# Antibody Fv variants against PurS

The target was phosphoribosylformylglycinamidine synthase subunit PurS from Alphaproteobacteria.

Target sequence: MTRILVTIKLKNGVHDPQAEAVHHALQDMGFGNVTSMTMGKQMVLDINEDDHDKAIKQAEEMCRQLLANTVLERFEAQVLL

Starting Fv, numbered sequentially along each chain: VH: QVQLQESGPGLVKPSETLSLTCTVSGFPIRHRDWHWVRQAPGKGLEWLGVIFVNGKAYYNTPFTSRLTISVDTSKNQFSLKLSSVTAADTAVYYCARDDTGYLDHWGQGTLVTVSS VL: EIVLTQSPDFQSVTPKEKVTITCRASQSVDDYLHWYQQKPDQSPKLLIKHASTRMSGIPSRFSGSGSGTDFTLTINSLEAEDAATYYCQQDAYDEVTFGQGTKLEIK

Backbone model:
Amino acid sequence: MTRILVTIKLKNGVHDPQAEAVHHALQDMGFGNVTSMTMGKQMVLDINEDDHDKAIKQAEEMCRQLLANTVLERFEAQVLL
Amino acid sequence: QVQLQESGPGLVKPSETLSLTCTVSGFPIRHRDWHWVRQAPGKGLEWLGVIFVNGKAYYNTPFTSRLTISVDTSKNQFSLKLSSVTAADTAVYYCARDDTGYLDHWGQGTLVTVSS
Amino acid sequence: EIVLTQSPDFQSVTPKEKVTITCRASQSVDDYLHWYQQKPDQSPKLLIKHASTRMSGIPSRFSGSGSGTDFTLTINSLEAEDAATYYCQQDAYDEVTFGQGTKLEIK
Repeated sequence: MTRILVTIKLKNGVHDPQAEAVHHALQDMGFGNVTSMTMGKQMVLDINEDDHDKAIKQAEEMCRQLLANTVLERFEAQVLL
Repeated sequence: QVQLQESGPGLVKPSETLSLTCTVSGFPIRHRDWHWVRQAPGKGLEWLGVIFVNGKAYYNTPFTSRLTISVDTSKNQFSLKLSSVTAADTAVYYCARDDTGYLDHWGQGTLVTVSS
Repeated sequence: EIVLTQSPDFQSVTPKEKVTITCRASQSVDDYLHWYQQKPDQSPKLLIKHASTRMSGIPSRFSGSGSGTDFTLTINSLEAEDAATYYCQQDAYDEVTFGQGTKLEIK
């Protein structure tokens, strides 16, 4: 068993209306020193594979096929200890 | 072992469509994203575009109106079509495999000359 | 568009010397910067990914450093076979860009 953390974020410069709305709301609430904000997703996978490198490669494939929109997003898979 | 090989006509007339195919061997094409990159004689590398695992393509801005990248998974190939070519499109064209944003395998390149 | 500016454009170098090539990005690319070697009449070859991770089979005389906007490729004892053009490339944004290249020749 290998536990993998998958982190998915928008690529730099990609428009994120939800993040913009939340950032605007933070500034309206008095957090005006927040100059930028981005949002992402994380997933924890328990993979029945003992080889850490193989488990990472499987998680990356899952990202390419389903978990990420790789046109607009980047992904990273790393072993959780 | 992964190998990429570009193929297509070496000579294309101005205003016509440049068409190239990259044949991938030793690796199923559906498991990565694939790029086209070109290099004019004596010049640097120019990124043209990518086709993603989901079949969607994304193109470098100057090429969005002229460039089409497509994939044929049954032949383990992906292709480039560049319409309305001029002499400025004369270059060596490379196909390449994306891993996680870097291009870890490249074809040998094919020279395409645009001339009357 | 993210512009990658390499320096120098060209350098003639003596074997065994240390060579430093820089790549400057017009905006932060974090560590999503990669280095390629292209020998005459050959395809580019990936040397270093993510600013500093050397690819398998690449000699240890090659090293990369930097993050954000300023990056360096170092060759710590130039060999004759290192005569090539070197490119940086980023994928931090939705479009991939390459630097203009740095040509190294052996004296």

All structures and binding outcomes were computational predictions, and none was measured.

## CDR-L3 and the heavy-chain loops

Following heavy-chain F52->Y and light-chain Y93->L, the Fv was predicted to bind less tightly than the starting design, which remained the current lead. F52 had rested against target T70 and V71, and Y93 against target N12 and G13. The variant could not be placed reliably, and neither mutation could be singled out.

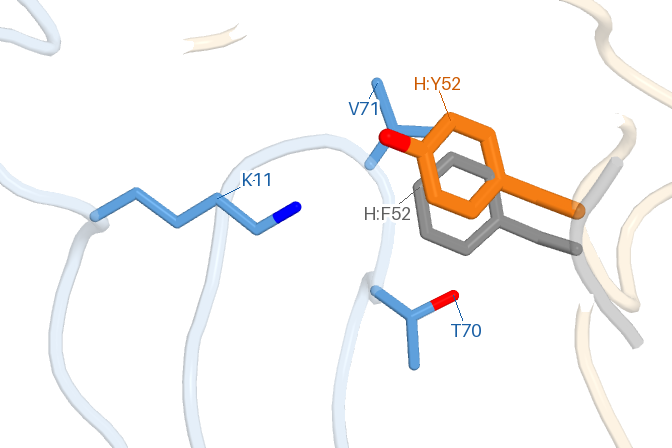
Heavy-chain F52->Y near target K11, T70 and V71, with the old side chain gray, the new one orange and target residues blue. Each close-up shows one of several predicted models, with close polar atoms joined by dashes; the discussion ignores those that don't recur across predictions.

As a result of heavy-chain D33->P and light-chain A92->L, predicted affinity fell. D33 had only grazed target T70, whereas A92 had made backbone hydrogen bonds with target N12 and R74. No dependable pose emerged, although a rigid proline or a bulkier leucine could have distorted its loop.

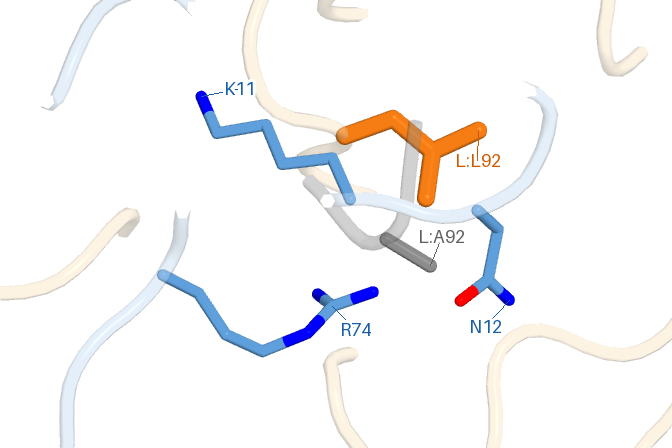
Light-chain A92->L, overlaid on the earlier pose, with target K11, N12 and R74.

The computed effect of light-chain D94->A on binding was strongly positive, and this variant became the current lead. The aspartate had brushed target N12, while the alanine lightly touched target K11 and V71. Such faint contacts explained little, but alanine may have avoided the cost of stripping water from an unpaired carboxylate.

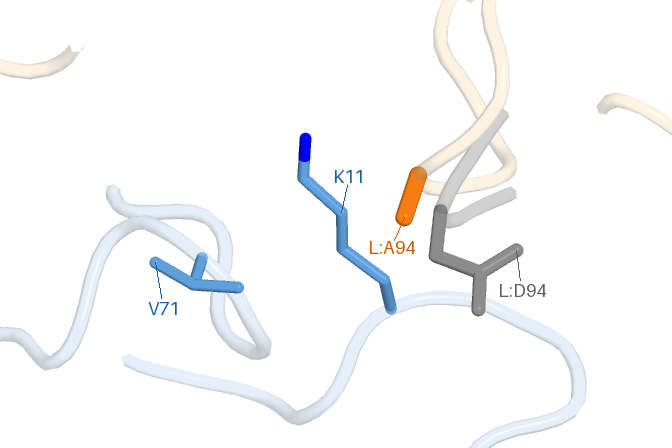
Light-chain D94->A beside target K11 and V71.

Taken alone, heavy-chain T100->R was expected to bind about as tightly as the current lead and was not kept. Both side chains lay against target F75, and the added length and charge found no new partner.

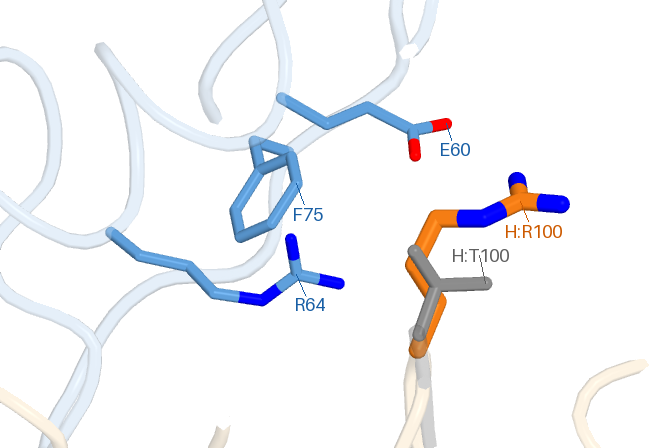
Heavy-chain T100->R with target E60, R64 and F75.

Following heavy-chain H31->N and light-chain A94->D, modelled binding was far weaker. H31 had packed against and hydrogen-bonded to target E61, and A94 had skimmed target K11 and V71; the variant's placement was uncertain. The return of the previously disfavored aspartate could have accounted for the drop, leaving the role of N31 unresolved.

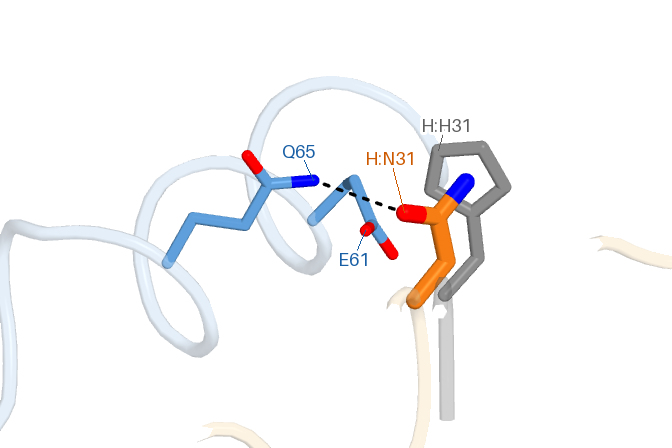
Heavy-chain H31->N near target E61 and Q65.

## Light-chain loops and CDR-H2

As a result of light-chain S28->G, predicted affinity declined. The backbone hydrogen bond to target N12 survived. Elsewhere, heavy-chain H31 gained a hydrogen bond to target Q65, and heavy-chain V53 lost its packing against target R64. Glycine may have loosened CDR-L1, but the local contacts offered no explanation.

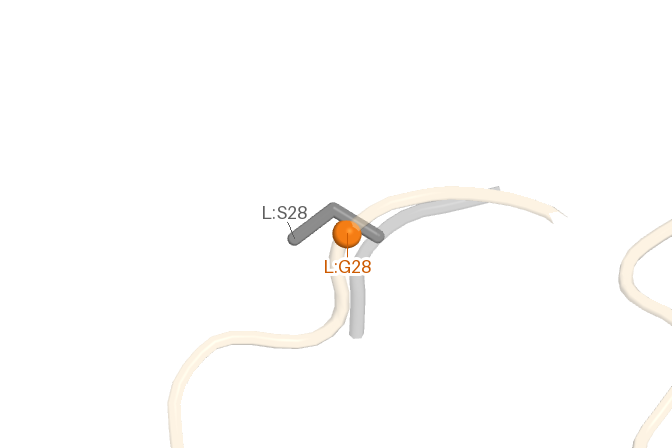
Light-chain S28->G, with no target residue near enough to draw.

The computed effect of light-chain D91->W and Y93->H on binding was strongly negative. D91 had lightly touched target K11 and R74, and Y93 had leaned on target N12 and G13. The variant had no reliable pose. A bulky, neutral indole plausibly suited the two basic residues less than aspartate, though H93 may also have contributed.

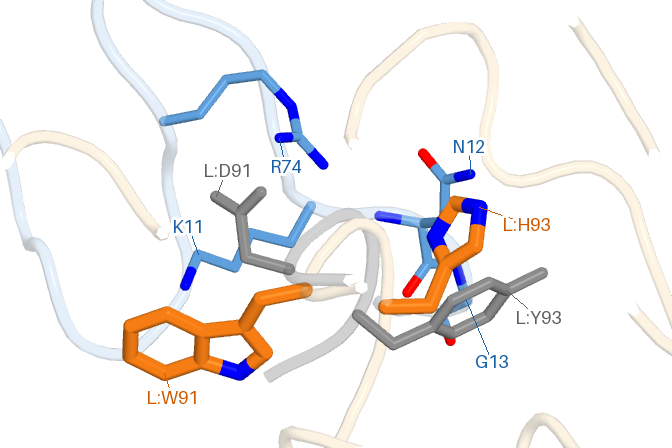
Light-chain D91->W and Y93->H, overlaid on the earlier pose, with target K11, N12, G13 and R74.

On its own, heavy-chain F52->K was expected to bind less tightly than the current lead. Lysine kept the packing against target V71 but not T70, while heavy-chain V53 and K56 lost theirs against target R64 and V71, respectively. A positive charge was probably unwelcome on this largely nonpolar patch.

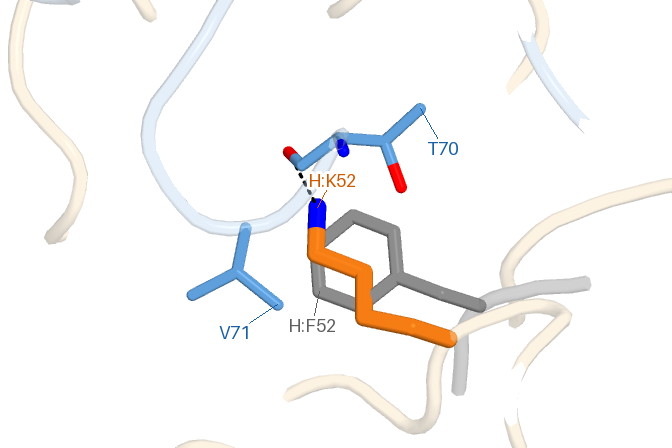
Heavy-chain F52->K beside target T70 and V71.

Following light-chain R54->L and V96->W, the Fv was predicted to bind more tightly, and both mutations entered the current lead. Neither position contacted the target consistently, before or after. An indirect effect on loop shape or chain pairing was possible, but could not be assigned to either mutation.

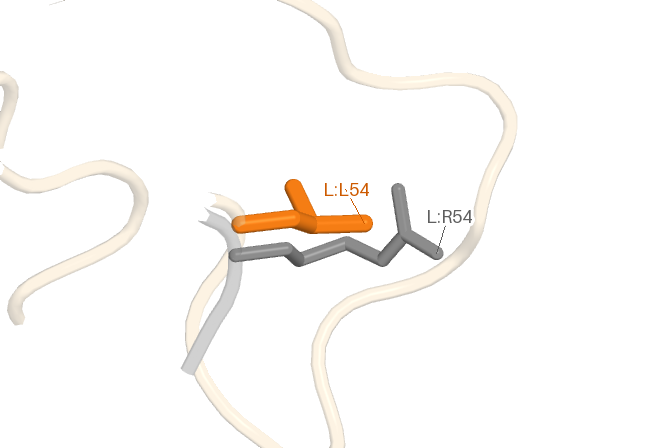
Light-chain R54->L, with no target residue within drawing range.

As a result of light-chain D30->E and D91->L, much predicted affinity was lost. In the current lead, D30 grazed target N12, while D91 now made a salt bridge and a backbone hydrogen bond with target R74. The variant could not be positioned with confidence. Leucine could not supply that charge pairing, although its effect was not separated from that of E30.

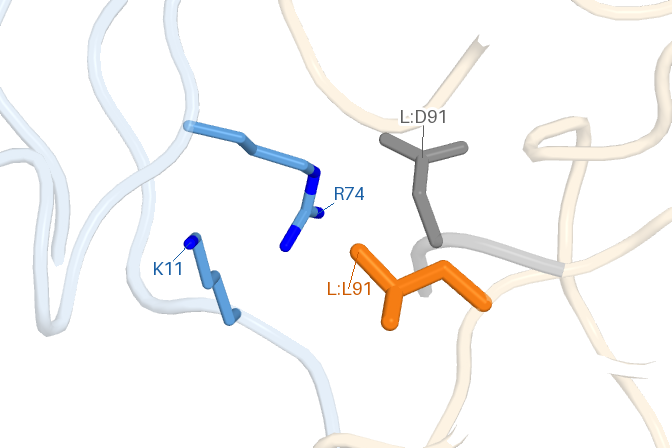
Light-chain D91->L near target K11 and R74.

The modelled effect of heavy-chain Y58->W and light-chain D91->E on binding was strongly negative. W58 packed against target V71, which tyrosine had only brushed, and E91 retained both interactions with target R74. Heavy-chain T100 also gained a hydrogen bond to target R64. These contacts did not explain the loss; either larger side chain may have introduced strain.

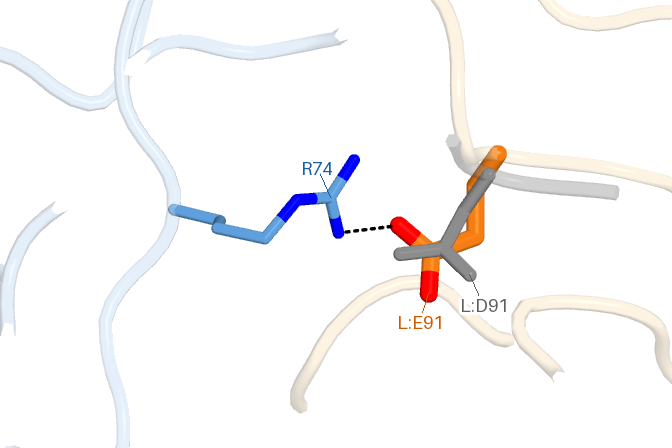
Light-chain D91->E with target R74.

## CDR-H1 and the target loops

Taken together, heavy-chain D33->N and F52->A were expected to tighten binding, and this variant became the current lead. N33 hydrogen-bonded to target T70, where aspartate had lacked a stable contact. A52 gave up the ring's packing against target T70 and V71, only skimming N69 and V71, while heavy-chain V50 settled against V71. Heavy-chain H31 moved from target E61 to Q65, and heavy-chain V53 left target R64. A smaller residue beside a neutral hydrogen-bonding group may have let the heavy chain reseat, but neither mutation was tested alone.

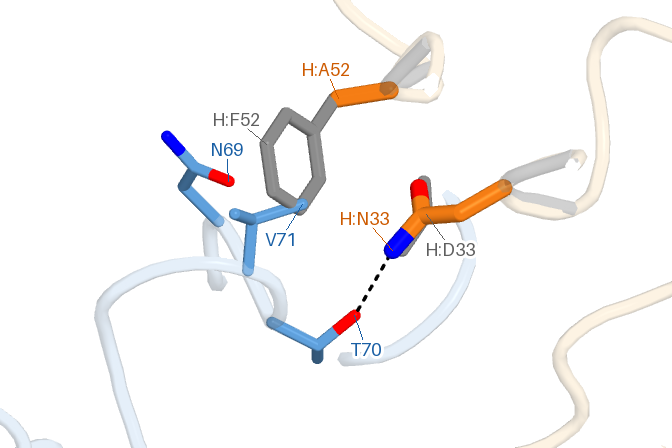
Heavy-chain F52->A and D33->N, with the old binder overlaid on the new pose, near target N69, T70 and V71.

Following heavy-chain N33->L and light-chain A94->W, predicted binding weakened. L33 traded the hydrogen bond to target T70 for packing against T70 and V71. W94 pressed against target V14 and L72, which alanine had only grazed. Light-chain A92 gained a backbone hydrogen bond with target N12, but target Q65 lost its hydrogen bond to heavy-chain H31 and its packing with heavy-chain V53. The added nonpolar contact apparently did not offset these losses.

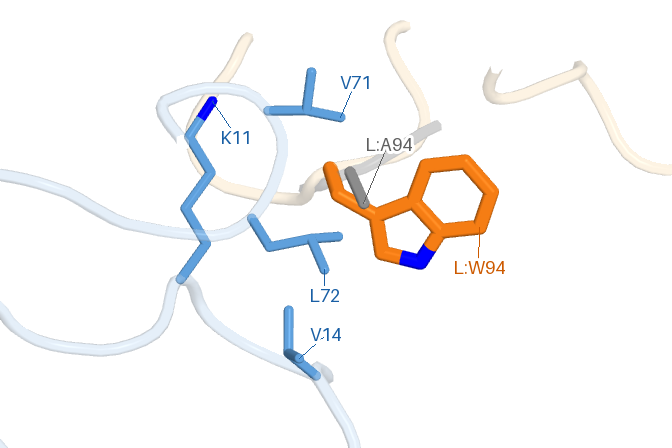
Light-chain A94->W among target K11, V14, V71 and L72.

As a result of heavy-chain R32->Y and light-chain A92->Y, computed affinity dropped sharply. Heavy-chain Y32 still lay against target R64 but lacked arginine's salt bridge with target E61, and heavy-chain T100 lost its hydrogen bond to R64. Y92 replaced alanine's faint contacts with packing against target N12 and hydrogen bonds to N12 and R74. Either the missing salt bridge or the added bulk in CDR-L3 could have been responsible.

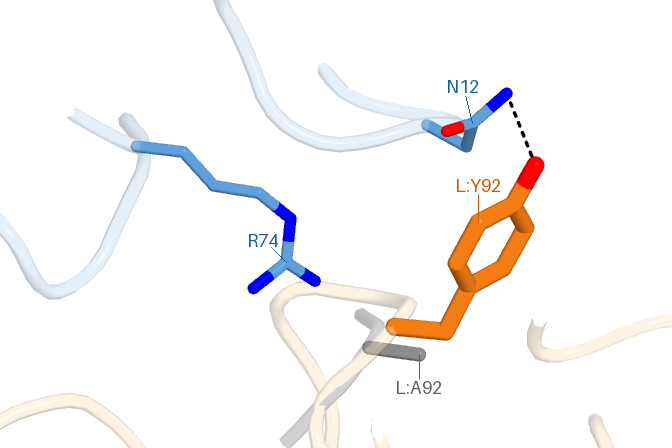
Light-chain A92->Y beside target N12 and R74.

## The target helix and strand

The predicted effect of heavy-chain H31->I on binding was roughly neutral, leaving the current lead unchanged. Isoleucine kept the packing against target Q65 without histidine's hydrogen bond, suggesting that this bond contributed little.

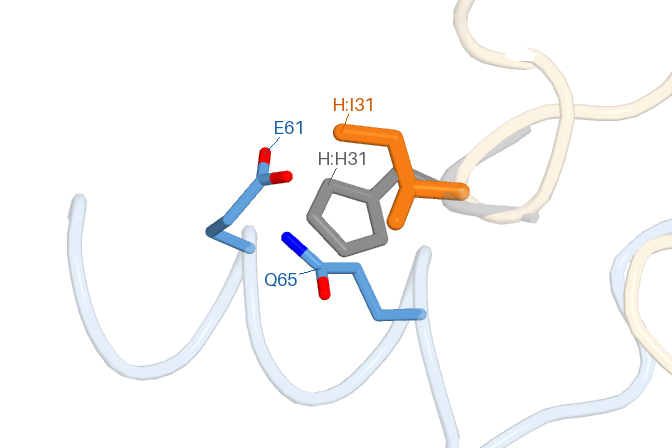
Heavy-chain H31->I near target E61 and Q65.

Taken alone, light-chain Y32->M was expected to bind about as tightly as the current lead and was not adopted. Methionine, like tyrosine, lay along target R74. That arginine lost both bonds to light-chain D91 but gained a salt bridge with light-chain D30, while light-chain A92 gained a backbone hydrogen bond with target N12. These exchanges may have balanced out.

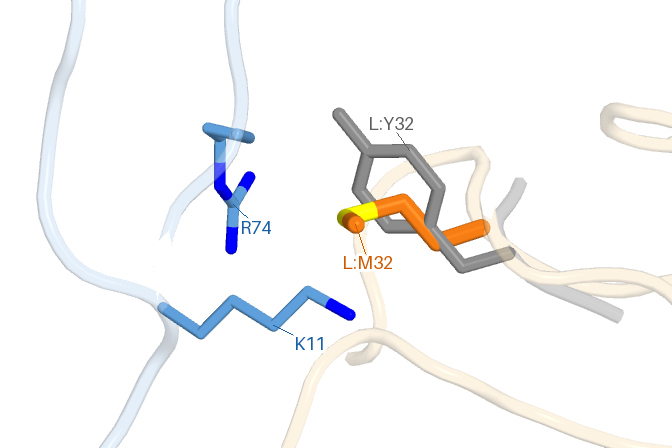
Light-chain Y32->M with target K11 and R74.

Following heavy-chain D99->E, modelled binding was about the same, and aspartate was retained. Glutamate preserved the salt bridge with target R64 and added packing against it, suggesting that charge mattered more than length here.

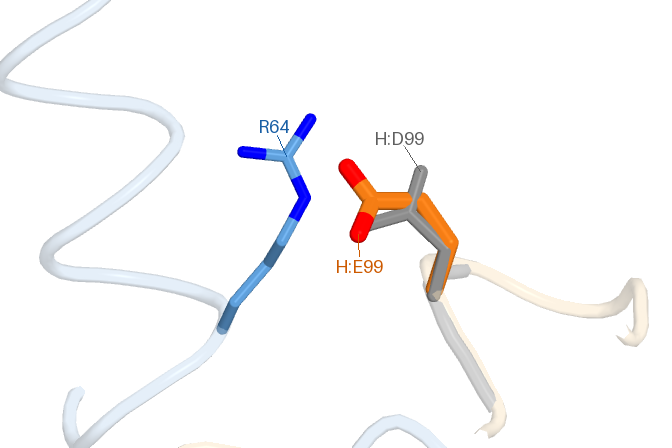
Heavy-chain D99->E beside target R64.

As a result of light-chain Y32->G, predicted affinity was essentially neither gained nor lost, and the current lead stood. Target R74 lost the tyrosine's packing and both bonds to light-chain D91. In possible compensation, light-chain A92 gained a backbone hydrogen bond with target N12, and light-chain Y93 settled against target G13.

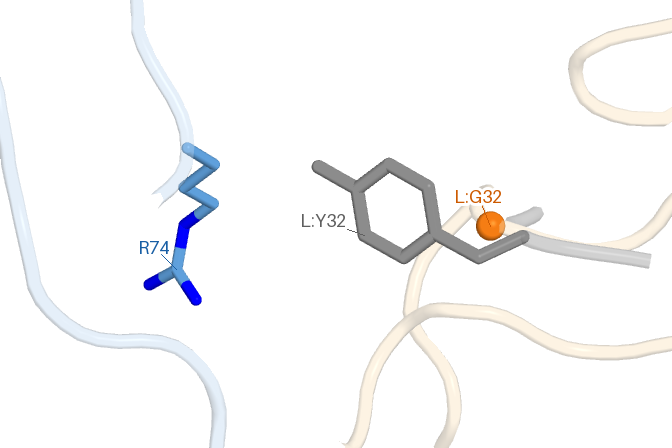
Light-chain Y32->G near target R74.

## The whole interface

The best design overall carried light-chain D94->A, R54->L and V96->W with heavy-chain D33->N and F52->A. Its interface was modelled with confidence, and its predicted binding was far better than that of the starting Fv.

Its sequence: VH: QVQLQESGPGLVKPSETLSLTCTVSGFPIRHRNWHWVRQAPGKGLEWLGVIAVNGKAYYNTPFTSRLTISVDTSKNQFSLKLSSVTAADTAVYYCARDDTGYLDHWGQGTLVTVSS VL: EIVLTQSPDFQSVTPKEKVTITCRASQSVDDYLHWYQQKPDQSPKLLIKHASTLMSGIPSRFSGSGSGTDFTLTINSLEAEDAATYYCQQDAYAEWTFGQGTKLEIK

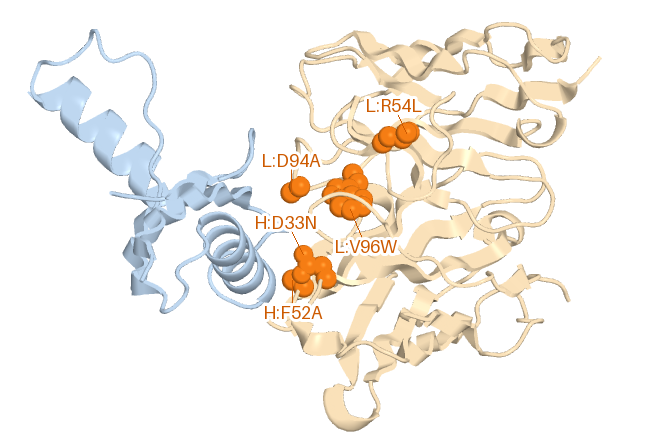
The whole final complex, with the target pale blue, the binder pale orange and side chains that differ from the start as orange spheres.

At the target helix, the predictions favored complementary charges: heavy-chain R32 against target E61, and either acidic residue at heavy-chain 99 against target R64. At the target loop spanning N69 to L72, they favored a neutral hydrogen-bonding residue at heavy-chain 33 paired with a small one at 52, with heavy-chain V50 and Y58 providing the packing.

In the light chain, they favored a small, uncharged residue at 94, the clearest single preference, along with Y93 against target N12 and the noncontacting pair L54 and W96. Light-chain D91 paired with target K11 and R74, and every variant replacing it fared far worse, although each carried a second mutation. Heavy-chain 31 and 100 and light-chain 32 tolerated the single mutations tried.

The predictions argued against aspartate at light-chain 94, glycine at light-chain 28 and lysine at heavy-chain 52. Less certainly, because the mutations came in pairs, they also disfavored larger side chains at light-chain 91, 92 and 94, even where these added contacts.